# Reading an antibody interface with a carrier domain, swap by swap

The target is a carrier domain-containing protein from Persicobacteraceae, possibly represented here by just one domain. Its binding site spans helices and loops, mixing hydrophobic patches with acidic side chains. The binder is an antibody Fv. All structures and binding effects described here come from computation, and none has been measured.

Target sequence: MSPYYEKIKSILVGLKVAEDTIRPEADLINDLGLSSVDVVDLIFSIEAAYDLKIPEEEIHNLLTIKDLEAYIKNNVSLYHREH

Starting Fv: VH: EVQLVESGGGLVQPGGSLRLSCAASGFTSSIYIMHWVRQAPGKGLEWVASIRSNGARTYYADSVKGRFTISADTSKNTAYLQMNSLRAEDTAVYYCARLVQPSTKKLLFKFYWGQGTLVTVSS VL: DIQMTQSPSSLSASVGDRVTITCRASQSILSFLAWYQQKPGKAPKLLIYSASNLQSGVPSRFSGSRSGTDFTLTISSLQPEDFATYYCQQQLKAESTFGQGTKVEIK

Folding the sequences together gives this model.
Amino acid sequence: MSPYYEKIKSILVGLKVAEDTIRPEADLINDLGLSSVDVVDLIFSIEAAYDLKIPEEEIHNLLTIKDLEAYIKNNVSLYHREH
Amino acid sequence: EVQLVESGGGLVQPGGSLRLSCAASGFTSSIYIMHWVRQAPGKGLEWVASIRSNGARTYYADSVKGRFTISADTSKNTAYLQMNSLRAEDTAVYYCARLVQPSTKKLLFKFYWGQGTLVTVSS
Amino acid sequence: DIQMTQSPSSLSASVGDRVTITCRASQSILSFLAWYQQKPGKAPKLLIYSASNLQSGVPSRFSGSRSGTDFTLTISSLQPEDFATYYCQQQLKAESTFGQGTKVEIK
């Protein structure tokens, strides 16, 4: 599993998500049981971990763990390339 | 078809107890967020309690803390509200509501609501 | 807790009027707000979820919009069946608080 996936998993365990429900295709609400505030806390923790700013409009595209992982990969790589 | 059915309401004296149930059917996920919301006669809607169905997170309104306990039994697809030390101001219709992600394309939230169950706390 | 300030508390309007109801959140709730219609003796009926998404089966005269922490429910042309009480609900926090309600009455 990627380091981005493992970081997302670590944050979710801190939010008391059952570890056996955590998988790339898991829906944040319907499979993991996150509330809206849990999703916001997850987003904030990702921003802090990777020094990112996720625009509010992009949050609506982040339905699964896989979506989060892809966003991080694309935006961390893009940032480093520009520097 | 998804459905939420509340039960367990009734007439109870002040200081008494009741246990409400919210039975779910047609939902596929075993982990979810459930809310209890109440409405006193002639009044607005008031959130009461919330639970992640595995019990990992529970939340209570200040007006019910220490008196009400929310719980869930995922094997029965049922959430519960144990109401102790009931007061006249707890008289209301109690609704359960379940948070869902309705879309495969955008992160959106909505609640499905039950029909409600009446609790009357009176001497 | 997030306070939801709903206004007006009541209004009188005629069939065909444009009606606007507002809710202000005491802090950012992103787009996580729902609007409900409630008639006496009935459970609340979902109209709008996530600020601007029309629930299936709700007439297109209902719409929702957001500007920062200010949220608006609009009925473009009021119909006789629209006389009811309307509530907003913030859905950001587990304490899913509601506005105080707006009663819409026929003039």

Numbering runs sequentially along each chain. Antibody residues are labelled heavy-chain or light-chain, and unlabelled residues belong to the target. Each variant is built on, and compared with, the best design so far, called the working design.

At the start, heavy-chain CDR-H2 forms salt bridges with Asp38, and CDR-H3 lies against Ile29 and His60. The light chain meets Ser36, Val37, Val40 and Glu56.

## The two sides of His60

Light-chain p.Ser31Tyr is predicted to strengthen binding. The serine in CDR-L1 only grazes Glu56 and His60, whereas tyrosine rests against both, so its ring probably covers surface that serine cannot reach. Elsewhere, heavy-chain Arg57 gains a hydrogen bond to the Leu15 backbone and contact with Lys16, while heavy-chain Leu107 loses a hydrogen bond to His60. This variant becomes the working design.

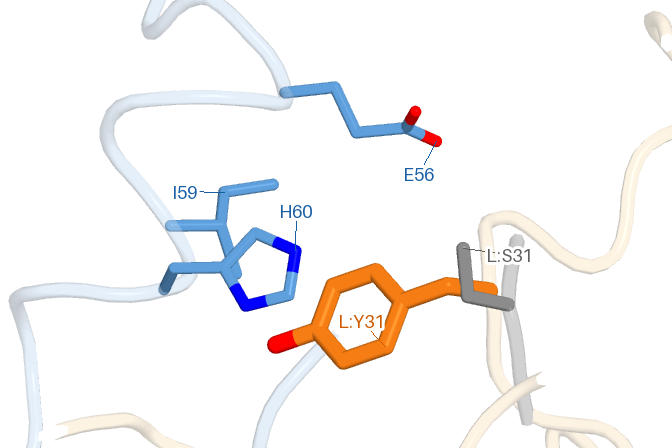
Light-chain p.Ser31Tyr beside Glu56, Ile59 and His60, with the old side chain gray, the new one orange and target residues blue. In every panel, a dashed line is a polar contact in that particular model; the description keeps to bonds found in a majority of the models.

With heavy-chain p.Leu107Tyr, the modelled interface deteriorates sharply. The leucine in CDR-H3 sits against His60, and their backbones share a hydrogen bond. The variant cannot be placed reliably on the target, so its contacts are unknown, but the long phenolic side chain may not fit.

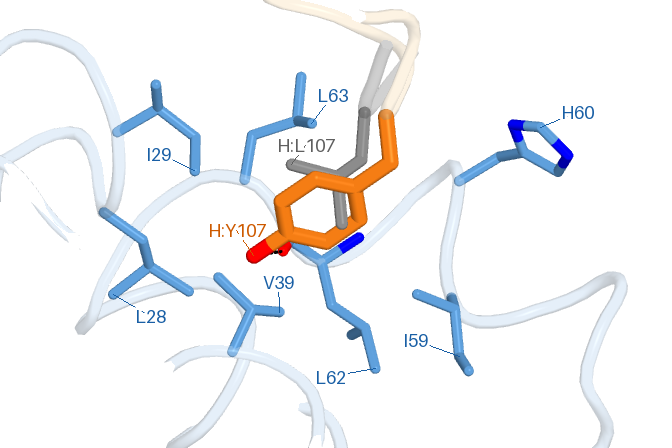
Heavy-chain p.Leu107Tyr with Ile29, Ile59, His60, Leu62 and Leu63.

## CDR-H3 and the surface from Asp27 to Asp38

Combining heavy-chain p.Gln101Arg, p.Lys105Ser and p.Phe109Leu with light-chain p.Tyr31Ser lowers predicted affinity. Heavy-chain Arg101 forms a salt bridge with Asp27 but gives up glutamine's contacts with Asn30. Heavy-chain Leu109 still meets Ile29 and Ser36, and heavy-chain Ser105 stays peripheral. The light-chain swap undoes the earlier tyrosine gain, which may account for part of the decline.

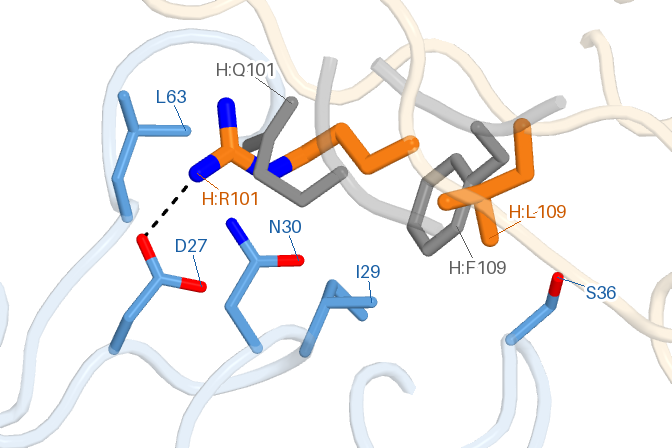
Heavy-chain p.Gln101Arg and p.Phe109Leu with Asp27, Ile29, Asn30, Ser36 and Leu63.

A variant carrying heavy-chain p.Ile33Glu, p.Thr104Arg and p.Phe109Leu plus light-chain p.Gln91Glu is predicted to bind far more weakly. No dependable binding geometry emerges. Heavy-chain Ile33 normally covers Gly33, Leu34 and Ser35, and the backbone of light-chain Gln91 bonds to Ser36. Glutamates here could be costly to bury near acidic Asp38, though no swap is isolated.

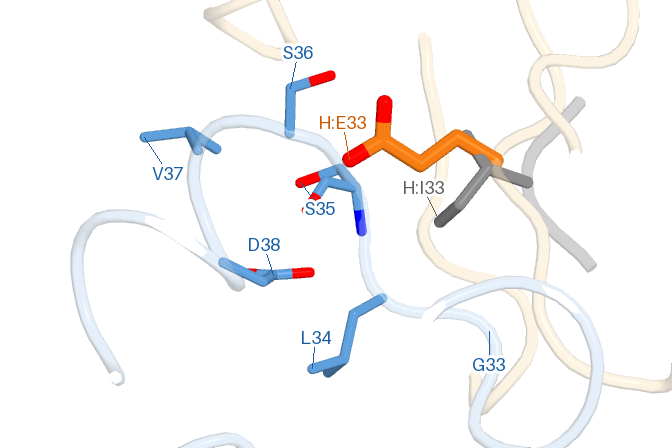
Heavy-chain p.Ile33Glu, with the variant superimposed on the earlier design's pose, beside the stretch from Gly33 to Asp38.

## CDR-H2 and CDR-L1

Predicted affinity decreases with heavy-chain p.Arg52Lys and p.Phe109Tyr together with light-chain p.Leu30Phe and p.Tyr31Thr. Heavy-chain Lys52 preserves the Asp38 salt bridge but loses arginine's hydrogen bonds to the Leu15 and Lys16 backbones: an amine matches the charge of a guanidinium group without its spread of donors. Heavy-chain Tyr109 keeps the same partners. Light-chain Phe30 reaches Val40 and Phe44, while light-chain Thr31 trades ring contacts for a hydrogen bond to His60. The losses seem to outweigh the gains.

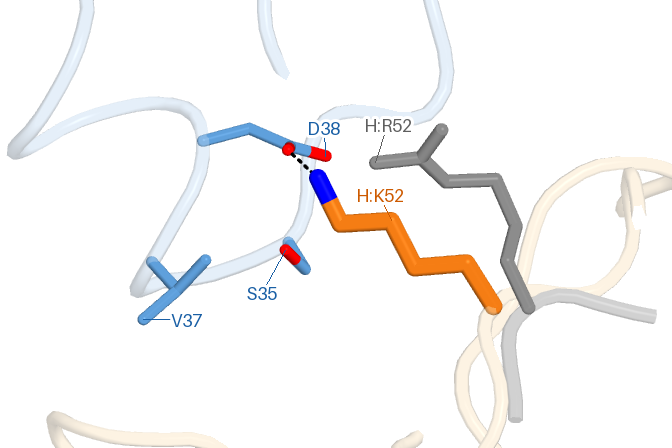
Heavy-chain p.Arg52Lys near Ser35, Val37 and Asp38, with the old binder superimposed on the new pose.

On its own, light-chain p.Tyr31Lys is predicted to weaken binding. Lysine touches and hydrogen-bonds to His60, but loses contact with Glu56 and forms no salt bridge to it. Light-chain Phe32 also slips off Ser36. A broad ring appears to serve light-chain position 31 better than a flexible, charged side chain.

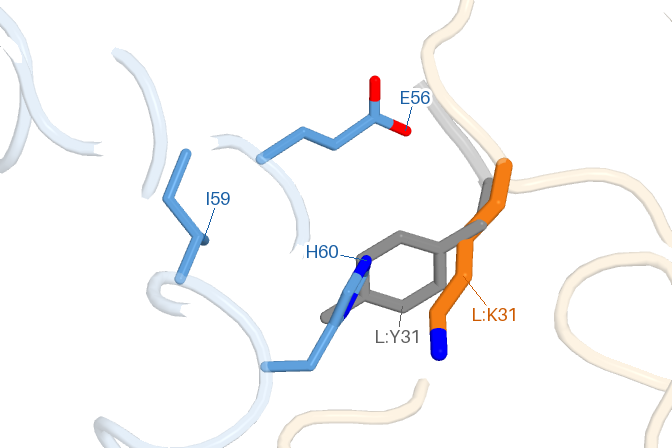
Light-chain p.Tyr31Lys with Glu56, Ile59 and His60.

## CDR-H3 between Ile29 and Leu63

Heavy-chain p.Leu107Trp brings a steep drop in predicted affinity. Leucine's fit against His60 gives way to a complex whose arrangement is uncertain. Like tyrosine, tryptophan may be too large for this spot.

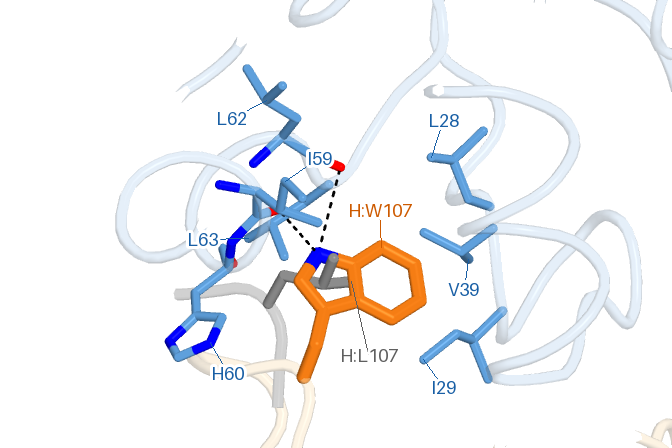
Heavy-chain p.Leu107Trp among Ile29, Val39, Ile59, His60 and Leu62.

When heavy-chain p.Thr104Ser and p.Leu107Tyr accompany light-chain p.Leu92Phe, predicted affinity is much lower. The pose is again unreliable. Heavy-chain Thr104 only skims Leu63, while light-chain Leu92 contacts Val40 and bonds to the Val37 backbone. The tyrosine alone already causes such a drop, so little can be learned about its companions.

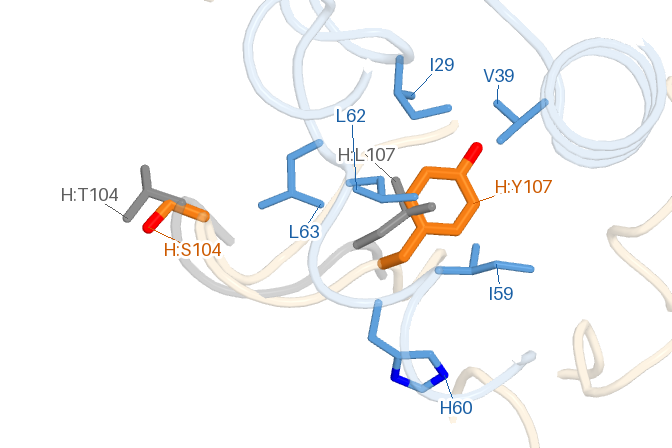
Heavy-chain p.Leu107Tyr and p.Thr104Ser with Ile29, Ile59, His60 and Leu63.

The heavy-chain p.Gln101Tyr variant is predicted to bind more weakly. Tyrosine retains contact with Ile29 and Asn30 and adds Leu63, but the hydrogen bond from the antibody backbone to Asn30 disappears. The bulkier side chain may shift the loop enough to break it.

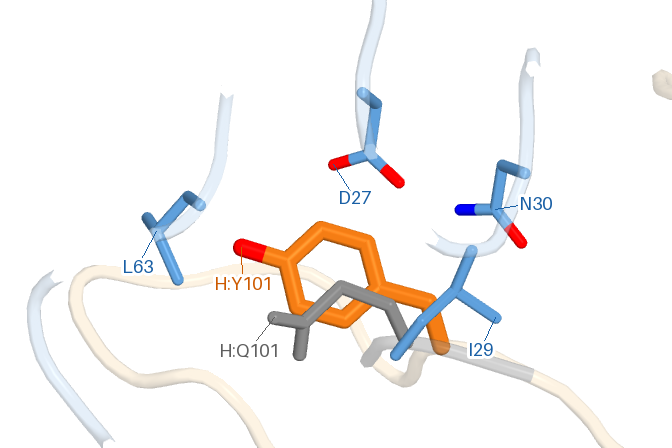
Heavy-chain p.Gln101Tyr beside Asp27, Ile29, Asn30 and Leu63.

Heavy-chain p.Lys106Tyr leaves predicted affinity essentially unchanged. Lysine brushes His60 and Leu63, and tyrosine settles more fully against His60, while heavy-chain Arg57 loses its hold on Leu15 and Lys16. These changes may cancel, and the swap is not kept.

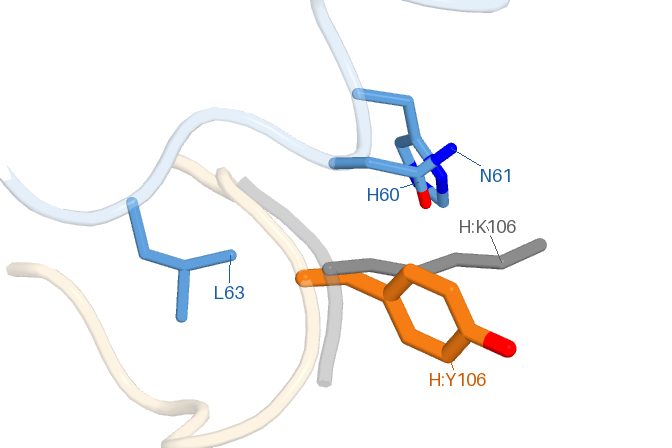
Heavy-chain p.Lys106Tyr near His60, Asn61 and Leu63.

## CDR-H3 and the light-chain loops

The modelled interface deteriorates greatly with heavy-chain p.Leu107Tyr and light-chain p.Leu92Phe and p.Lys93His. No trustworthy placement is found. Light-chain Lys93 has only a glancing contact with Val37 to lose, and the heavy-chain tyrosine once more obscures any effect of the CDR-L3 swaps.

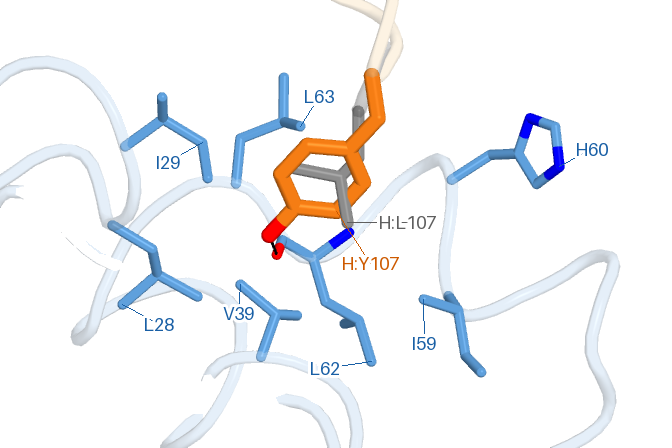
Heavy-chain p.Leu107Tyr with Leu28, Ile29, Val39, Ile59 and His60.

Heavy-chain p.Gln101Arg with light-chain p.Tyr31Ser and p.Gln91Phe is predicted to weaken binding. The arginine again gains Asp27 at the expense of Asn30, and the serine hydrogen-bonds to Glu56 but leaves His60. Light-chain Phe91 keeps its backbone bond to Ser36, while light-chain Leu92 loses its bond to Val37. The new polar contacts apparently fail to repay these losses.

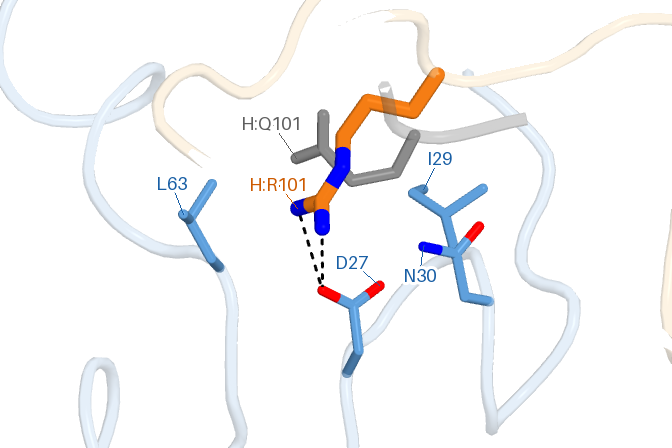
Heavy-chain p.Gln101Arg with Asp27, Ile29, Asn30 and Leu63.

Predicted affinity decreases steeply for heavy-chain p.Leu107Met with light-chain p.Leu30Asp and p.Phe32Tyr. The original residues meet His60, Glu56 and Ser36, respectively, but the variant's position is too uncertain to assign contacts. Repulsion between light-chain Asp30 and Glu56 is plausible, so the methionine cannot be singled out.

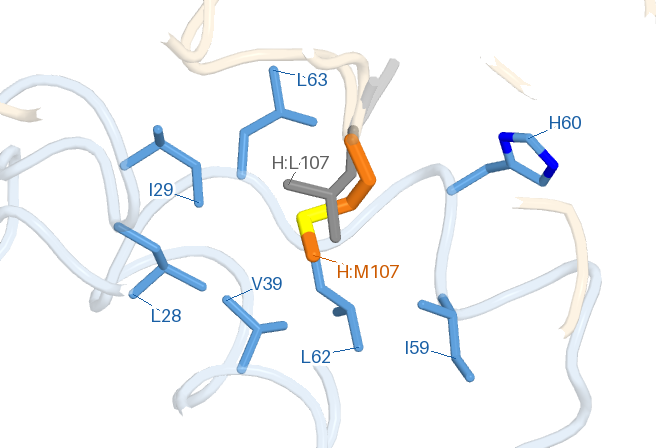
Heavy-chain p.Leu107Met near Ile29, Ile59 and His60, with the variant superimposed on the earlier design's pose.

## CDR-H1 and its partner loops

Together, heavy-chain p.Tyr32Lys, p.Asn54Asp, p.Ala56Arg and p.Phe109Tyr give lower predicted affinity. Heavy-chain Lys32 gains contact with Gly33, heavy-chain Arg56 bonds to the Lys16 backbone, and heavy-chain Tyr109 adds Ser35. Heavy-chain Asp54 loses only faint contacts with Lys16 and Ala18. The contacts do not explain this result, and the working design still differs from the start only by light-chain Tyr31.

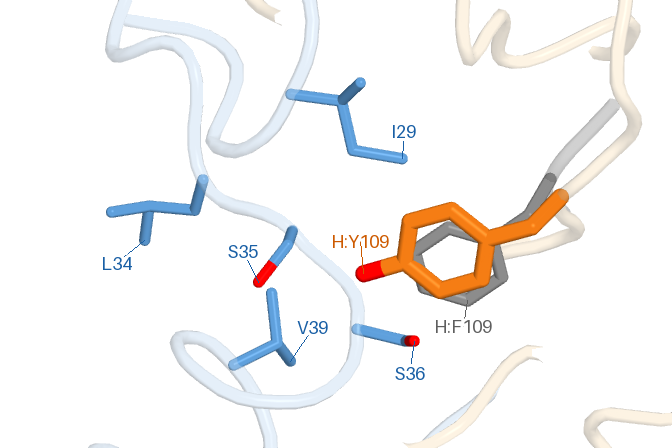
Heavy-chain p.Phe109Tyr beside Ile29, Leu34, Ser35, Ser36 and Val39.

The variant with heavy-chain p.Ile33Phe and light-chain p.Leu30Tyr and p.Tyr31Phe is predicted to bind far more tightly. Light-chain Tyr30 keeps leucine's contact with Glu56 and extends to Val40, while light-chain Phe31 lies against Ile59 and His60. Heavy-chain Phe33 retains only Ser35, and heavy-chain Lys106 and Leu107 draw closer to His60 and Leu63, respectively. Better coverage of hydrophobic surface is a likely reason, though credit belongs to the combination. Heavy-chain Arg57 loses its Leu15 bond, which therefore seems dispensable. All three swaps enter the working design.

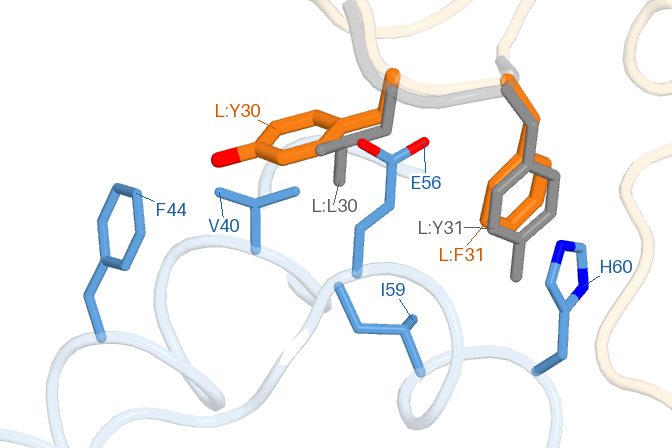
Light-chain p.Tyr31Phe and p.Leu30Tyr with Val40, Phe44, Glu56, Ile59 and His60.

With heavy-chain p.Ile31Trp, p.Tyr32Phe, p.Thr104Met and p.Leu107His, predicted affinity increases. Heavy-chain His107 keeps leucine's contacts with Ile59, His60 and Leu63, including the hydrogen bonds, and adds Ile29 and Leu62. Its compact ring may fit where tyrosine and tryptophan apparently do not, although those were tried on an earlier working design. Heavy-chain Trp31 meets Thr21 where isoleucine met Leu32, and heavy-chain Phe32 and Met104 remain marginal. Heavy-chain Arg52 exchanges its Lys16 and Gly33 contacts for closer ones with Leu34 and Asp38. None of the four swaps is tested alone, and all are kept.

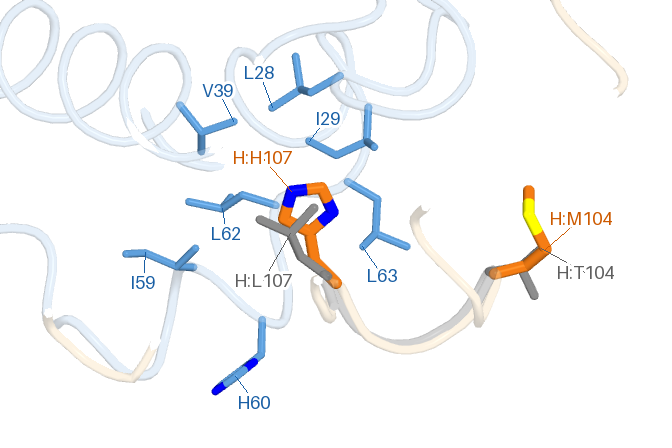
Heavy-chain p.Leu107His and p.Thr104Met with Ile29, Ile59, His60, Leu62 and Leu63.

## The complete interface

This last variant is the best overall, with a confidently modelled interface and much higher predicted affinity than the start. It carries heavy-chain Trp31, Phe32, Phe33, Met104 and His107, and light-chain Tyr30 and Phe31.

Final Fv: VH: EVQLVESGGGLVQPGGSLRLSCAASGFTSSWFFMHWVRQAPGKGLEWVASIRSNGARTYYADSVKGRFTISADTSKNTAYLQMNSLRAEDTAVYYCARLVQPSMKKHLFKFYWGQGTLVTVSS VL: DIQMTQSPSSLSASVGDRVTITCRASQSIYFFLAWYQQKPGKAPKLLIYSASNLQSGVPSRFSGSRSGTDFTLTISSLQPEDFATYYCQQQLKAESTFGQGTKVEIK

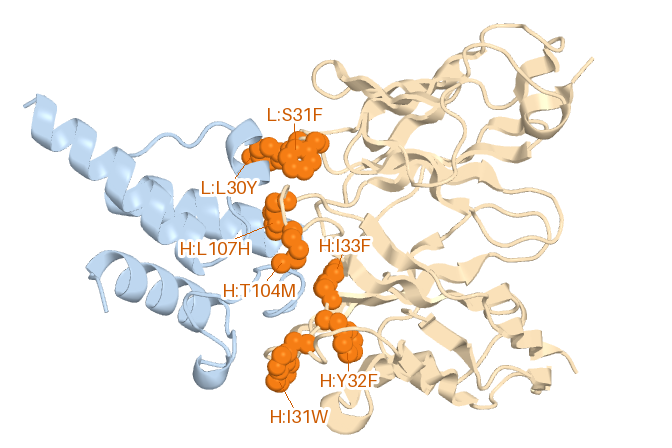
The whole final complex, with the target pale blue, the binder pale orange and side chains that differ from the start as orange spheres.

The predictions favor aromatic side chains in CDR-L1, over Val40, Glu56, Ile59 and His60. The evidence is clearest at light-chain position 31, where tyrosine outperforms serine and lysine in single swaps. At heavy-chain position 107, they favor leucine or, in the final combination, histidine, with the backbone bonded to His60. Aromatics at heavy-chain positions 31 and 33 are supported only as parts of combinations.

They also favor keeping heavy-chain Gln101 bonded to Asn30, heavy-chain Phe109 against Ile29 and Ser36, and the CDR-L3 backbone bonded to Ser36 and Val37. The target's acidic residues are met by arginines: heavy-chain Arg52 and Arg57 at Asp38, and light-chain framework Arg66 at Glu56.

The predictions argue against tyrosine or tryptophan at heavy-chain position 107 and, more tentatively, against new acidic residues facing Asp38 or Glu56, or trading an established backbone hydrogen bond for extra side-chain contact.